Target, a DUF6573 family protein from Peribacillus: MEGFNYISVYTRAEAIEDGVLIDVSKTEAGFKYPVAVTSGVWAEVVVPDEKAKKCGESERGRLWDLISMMRISAKQSKGAEIKFKVIATVEGKEKLHDLRAVVGPGDRGEPVVLLCYLMKINILQFYVYNGIENQNIS

Starting binder, a 114-residue nanobody: QVQLVESGGGLVQAGGSLRLSCAASGSISSINIMGWYRQAPGKQRELVAAINTEGDTVYADSVKGRFTLSRDNAKNTVYLQMNSLKPEDTAVYYCNVNSEGSYWGQGTQVTVSS

This is the structural model for those sequences.
Amino acid sequence: MEGFNYISVYTRAEAIEDGVLIDVSKTEAGFKYPVAVTSGVWAEVVVPDEKAKKCGESERGRLWDLISMMRISAKQSKGAEIKFKVIATVEGKEKLHDLRAVVGPGDRGEPVVLLCYLMKINILQFYVYNGIENQNIS
Amino acid sequence: QVQLVESGGGLVQAGGSLRLSCAASGSISSINIMGWYRQAPGKQRELVAAINTEGDTVYADSVKGRFTLSRDNAKNTVYLQMNSLKPEDTAVYYCNVNSEGSYWGQGTQVTVSS
């Protein structure tokens, strides 16, 4: 079995090590595949600012909201990609976040999820492998 | 373009029940998720429950077992049955519809007295 597809690419593990992606797979919200979020989504949606913390918000609660909306959206999807919206306050103002979750191949071809802003598509190109695109996010 | 009509809030004693309704109308091609958020005085708005077109639901831990969300897809209407209400459930409840856009109701007050 000497066939190989050697590619020098930016891996999911490297992105997590670099802080471009945040691994949220082990949160209490849970999902059937490992999940990573982009650092932008983490900062804007998951991390509460000081005003929100004083109102009792936490990373834990916000992450639960995010993953719950992703999970329910995924159940009605027939493809590898879903789009959904969540609200999270920033400086006391409600802000609507347009998000995307995509199932793609991990570093060893296993199904993993990338959760990003709707307009953030370039990271997904790092995860495309043969055969894995048949995975449904639902 | 999308109008939401909420009803069913009010004042109730602890342990009581209320049923909220939210009907969506207007220029709607499809509605993927309907649900309820709530905001208590001095708190940020939080997700209470959401339901998709297949009937799958999610609930905040604080309401599981007490609240039931259901949906009539033909009427684009969602219902939140709220049982065993506690003073901690006091809040303005907002209907939310997630489609091509995100649409919010005006809010309905739920007050639970002890």

The site combined a helical face of the target, running from Trp64 to Gln76, with strands bearing Lys85, Ile87, Glu94 and Leu96. The binder's CDR1 and CDR2 loops lay against the helix and CDR3 against the strands, with framework residues touching both. Numbering is sequential along each chain rather than by an antibody scheme. All structures and outcomes were computed, and none was tested by experiment.

## Round 1

Valine in place of binder Ile33 was paired with glycine in place of Ser102. Ile33 had packed against target Met69, Ile72 and Ser73, and Ser102 against Leu96. The pair was predicted to weaken binding and was dropped. No reliable pose emerged. Both mutations shortened a contacting side chain, so either could have cost packing.

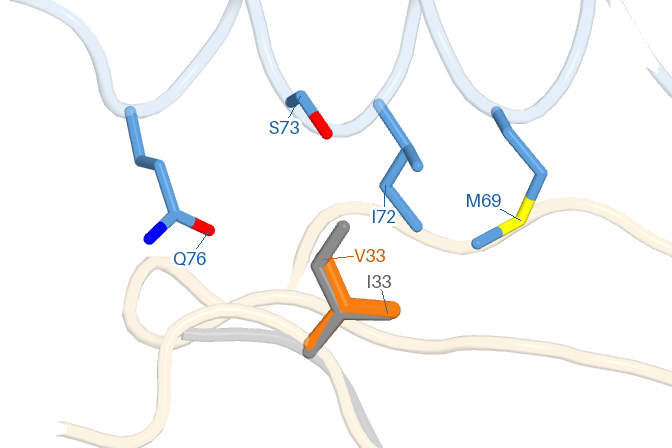
Valine in place of Ile33, overlaid on the earlier pose by target Met69, Ile72 and Ser73, with the old side chain gray, the new one orange and target residues blue. Only one of the repeated predictions is pictured each time, with dashes for its possible hydrogen bonds; only those that persist from model to model count as bonds in the text.

## Round 2

Aspartate went in place of binder Glu54, which rested on target Gln76, and isoleucine in place of Asn98, which touched Lys85 and hydrogen-bonded to its backbone. Predicted recognition improved, and both mutations were carried forward.

Asp54 still met Gln76. Ile98 gave up the hydrogen bond but packed against Lys85, Ile87 and Leu96. Binder Trp104 gained packing and a hydrogen bond with target Glu94, while Ile33, Gln44 and Arg45 lost some contact. A nonpolar side chain plausibly suited the nonpolar strand surface, although neither mutation was isolated.

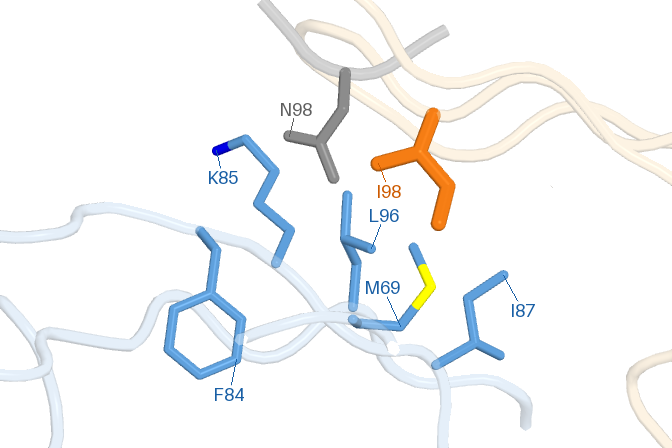
Isoleucine in place of Asn98, near target Met69, Lys85, Ile87 and Leu96.

## Round 3

Leucine was introduced in place of binder Ser102, which by then touched target Ile87 and Leu96 and hydrogen-bonded to Glu94. The result was probably a much better binder, and it became the best design so far.

Leu102 packed on the same two nonpolar residues without the hydrogen bond, and binder Tyr37 came into contact with Ile87. Covering this hydrophobic patch more fully appeared to be worth more than the polar interaction.

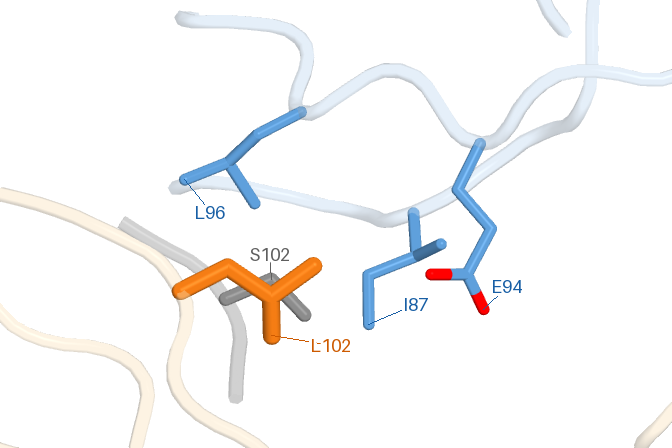
Leucine in place of Ser102, beside target Ile87, Glu94 and Leu96.

## Round 4

Phenylalanine in place of binder Tyr59, which only grazed target Trp64, accompanied serine in place of Ile98, which lay on Lys85, Ile87 and Leu96. The complex was predicted to form far less readily, and both were discarded. It could not be modelled with confidence. Small, polar serine may have left the strand patch uncovered, though Phe59 could also have contributed.

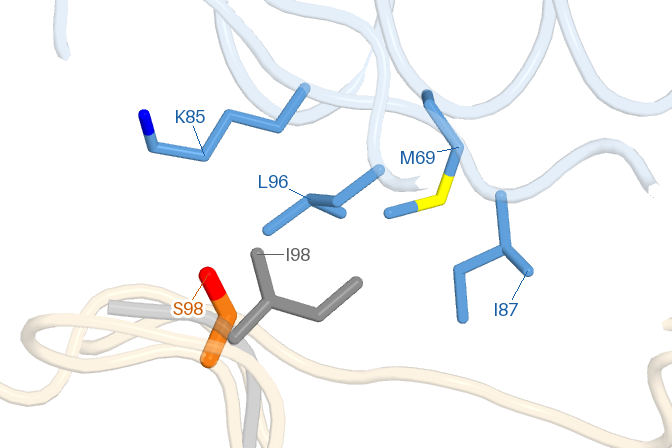
Serine in place of Ile98, overlaid on the earlier pose by target Lys85, Ile87 and Leu96.

## Round 5

Proline went in place of binder Thr57, at the fringe of target Ile72, and leucine in place of Ile98 on the strand patch. Versus the best design so far, this was probably the weaker binder, and it was not kept.

Pro57 remained marginal, and Leu98 only brushed Met69, Lys85, Ile87 and Leu96. Binder contacts around target Gln76 rearranged, and Leu47 lost its packing on Trp64. Leucine branches farther from the backbone than isoleucine and may have fitted less snugly, or proline may have strained CDR2.

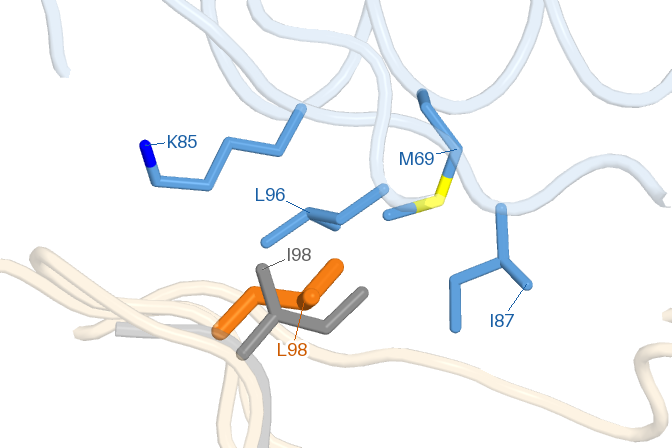
Leucine in place of Ile98, near target Met69, Lys85, Ile87 and Leu96.

## Round 6

Aspartate was tried in place of binder Glu100, which scarcely reached target Lys85. Predicted affinity was about the same, and Glu100 stayed. Asp100 was equally peripheral and kept the negative charge, which probably explained the indifference.

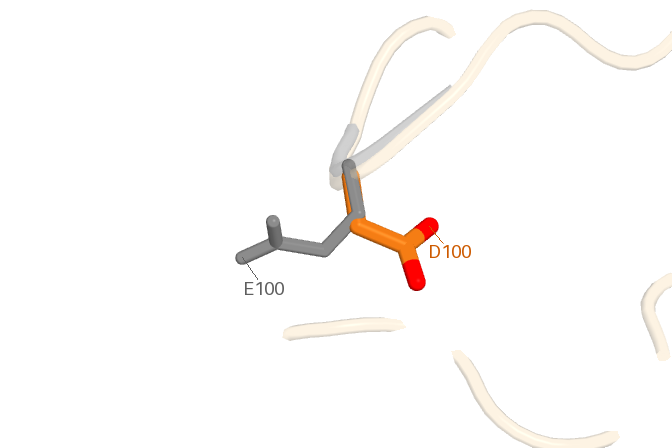
Aspartate in place of Glu100, with no target residue close enough to be drawn.

## Round 7

Aspartate went in place of binder Asn52, which hydrogen-bonded to the backbone of target Ile72 and packed on Gln76. The mutation was predicted to weaken binding severely and was rejected. No dependable pose was found. Asparagine can donate a hydrogen bond to a backbone carbonyl, whereas the similarly sized aspartate normally cannot, so a lost bond and an unwelcome charge were the likely causes.

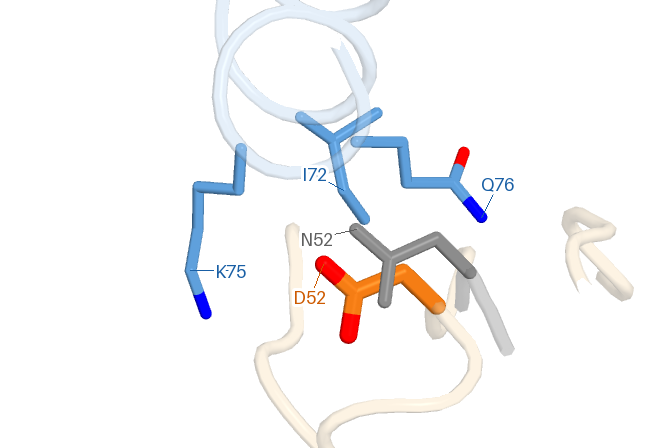
Aspartate in place of Asn52, near target Ile72, Lys75 and Gln76.

## Round 8

Phenylalanine in place of binder Asp54, which contacted target Gln76, was combined with aspartate in place of the peripheral Glu100. Predicted recognition was far poorer, and the variant was set aside. Its placement on the target was uncertain. Since Asp100 alone had been neutral, Phe54 was the likely cause, perhaps because a bulky ring suited this polar spot poorly.

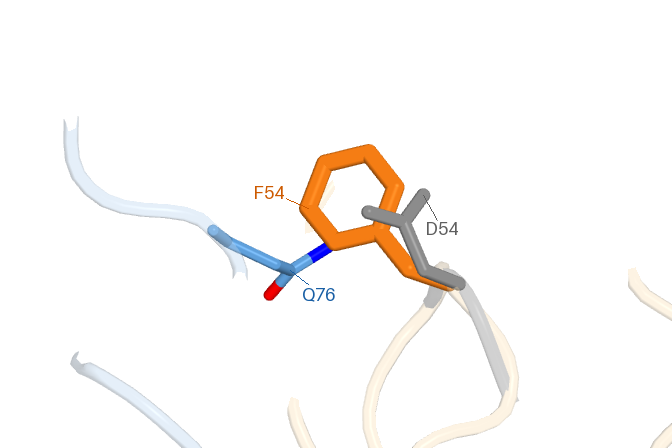
Phenylalanine in place of Asp54, overlaid on the earlier pose by target Gln76.

## Round 9

Asparagine went in place of binder Asp54, next to target Gln76, and serine in place of Asp56, which packed on Lys75. This was probably a much worse binder and was not retained. The model gave no trustworthy pose. Removing two negative charges near Lys75 may have cost electrostatic attraction, but the two effects could not be separated.

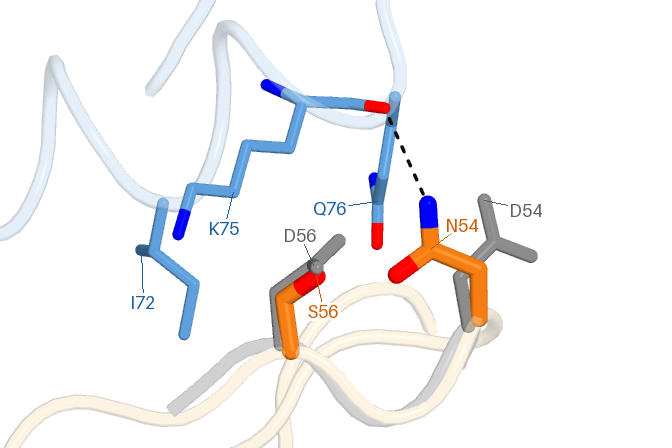
Asparagine in place of Asp54 and serine in place of Asp56, near target Ile72, Lys75 and Gln76.

## Round 10

Serine in place of binder Asp54, the neighbor of target Gln76, came with tyrosine in place of Gly101, which skimmed Leu96. The complex was expected to form much less readily, and neither mutation was kept. With no reliable pose, the lost charge and crowding by the tyrosine ring both remained possible explanations.

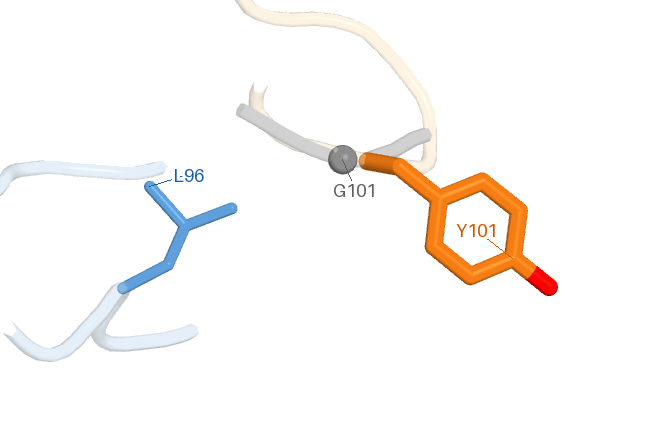
Tyrosine in place of Gly101, beside target Leu96.

## Round 11

Glutamine was put in place of binder Leu102, which covered target Ile87 and Leu96. The variant was probably by far the weaker binder, so leucine stayed. No convincing pose was obtained. Glutamine is of similar size but polar, suggesting that the earlier gain here depended on hydrophobicity rather than bulk alone.

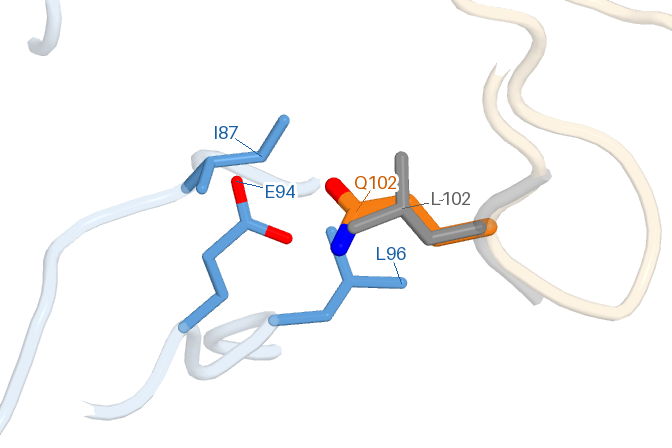
Glutamine in place of Leu102, overlaid on the earlier pose by target Ile87, Glu94 and Leu96.

## Round 12

Glutamine went in place of binder Asn52, the partner of the target's Ile72 backbone, and alanine in place of Asp54. Both original residues touched Gln76. Predicted affinity was sharply lowered, and the pair was dropped. The binding mode was unresolved. The longer glutamine may have misplaced the amide, while alanine removed a charge, and either could have been responsible.

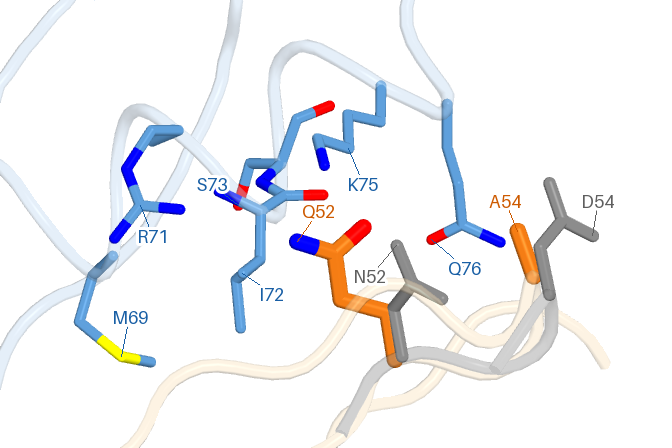
Glutamine in place of Asn52 and alanine in place of Asp54, overlaid on the earlier pose by target Ile72, Lys75 and Gln76.

## Round 13

Arginine in place of binder Asp54, by target Gln76, was paired with alanine in place of Ile98, on Lys85, Ile87 and Leu96. These were predicted to weaken binding greatly and were discarded. The variant could not be placed reliably. Arginine might have been repelled by nearby Lys75, and alanine might have been too small to cover the strands.

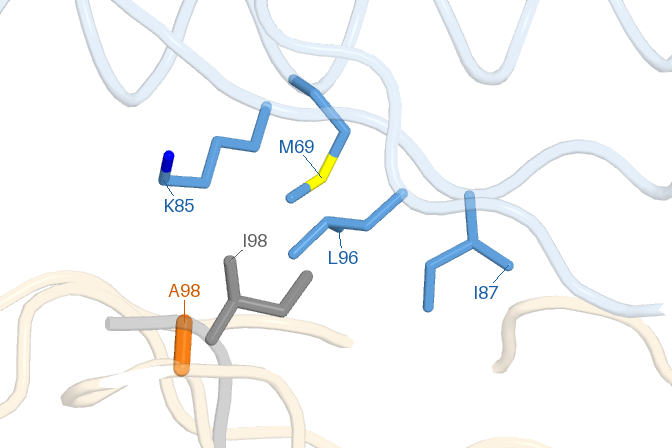
Alanine in place of Ile98, overlaid on the earlier pose by target Lys85, Ile87 and Leu96.

## Round 14

Isoleucine went in place of binder Tyr59 and threonine in place of Gly101, residues that only grazed target Trp64 and Leu96, respectively. Predicted recognition improved over the best design so far, and both were carried forward. The new side chains remained marginal, although binder Leu47 gained packing on target Asp65. The contacts did not clearly explain the gain or assign it to either mutation.

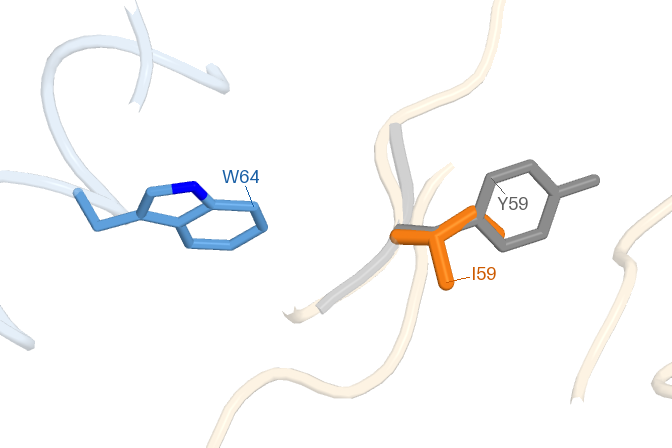
Isoleucine in place of Tyr59, near target Trp64.

## Round 15

Glutamate was introduced in place of binder Ile98, which packed on target Lys85, Ile87 and Leu96. The result was probably a far worse binder, and isoleucine stayed. No credible pose emerged. Burying a carboxylate against nonpolar side chains likely cost more than any attraction to Lys85 could repay.

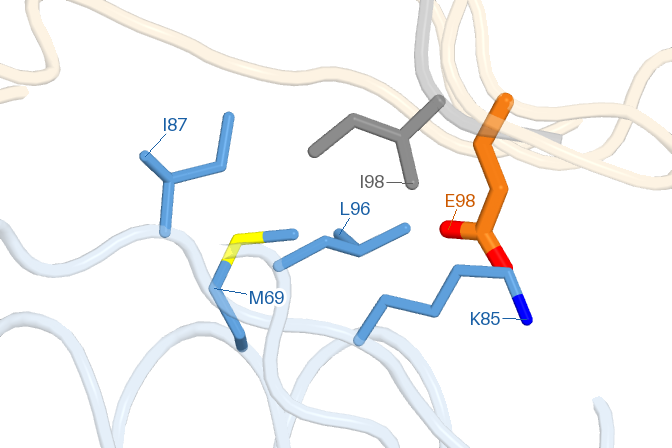
Glutamate in place of Ile98, near target Lys85, Ile87 and Leu96.

## Round 16

Histidine went in place of binder Thr53, which hydrogen-bonded to target Gln76. The complex was predicted to form less readily, and threonine was retained. His53 bonded to Gln76 through its backbone instead, and binder Asp54 lost its packing there. The larger ring may have disturbed the loop's fit.

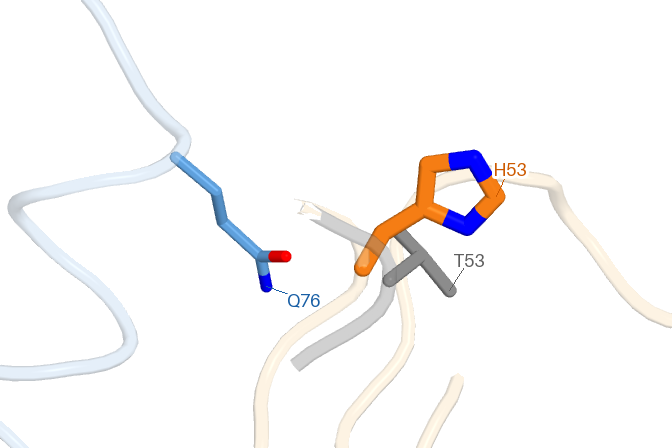
Histidine in place of Thr53, beside target Gln76.

## What the predictions favor

The best design overall came from round 14 and carried Asp54, Ile59, Ile98, Thr101 and Leu102. It had a confidently modelled interface and was predicted to bind far better than the starting nanobody.

Final sequence: QVQLVESGGGLVQAGGSLRLSCAASGSISSINIMGWYRQAPGKQRELVAAINTDGDTVIADSVKGRFTLSRDNAKNTVYLQMNSLKPEDTAVYYCNVISETLYWGQGTQVTVSS

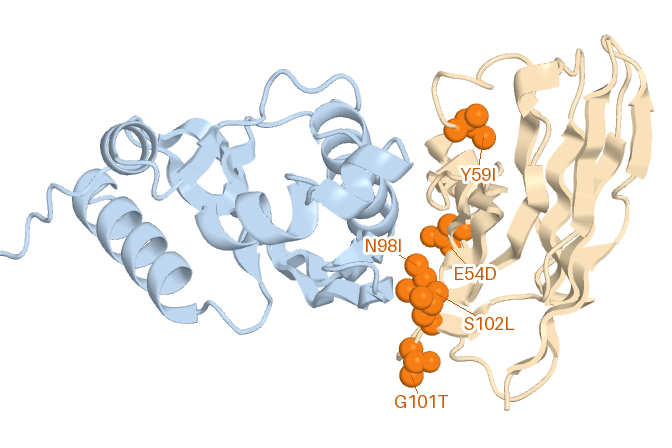
The final complex, with the target pale blue, the binder pale orange and side chains that differ from the start as orange spheres.

On the strands, the predictions favor hydrophobic cover for target Ile87 and Leu96, supplied by binder Ile98 and Leu102 and flanked by Tyr37 and Trp104. Neighboring target Glu94 took a salt bridge from Arg45 and a hydrogen bond from Trp104.

On the helix, they favor nonpolar packing by binder Ile33 and Val58 around target Ile72, and compact polar residues near Lys75 and Gln76: a hydrogen-bond donor at Asn52, a hydroxyl at Thr53 and, less certainly, acids at 54 and 56. Peripheral positions 59, 100 and 101 accepted some changes.

The predictions argue against small, polar or charged side chains at 98 and 102, an acid at 52, and bulky rings at 53 or 54. Every variant that gave up the acid at 54 also fared far worse, though each carried a second mutation.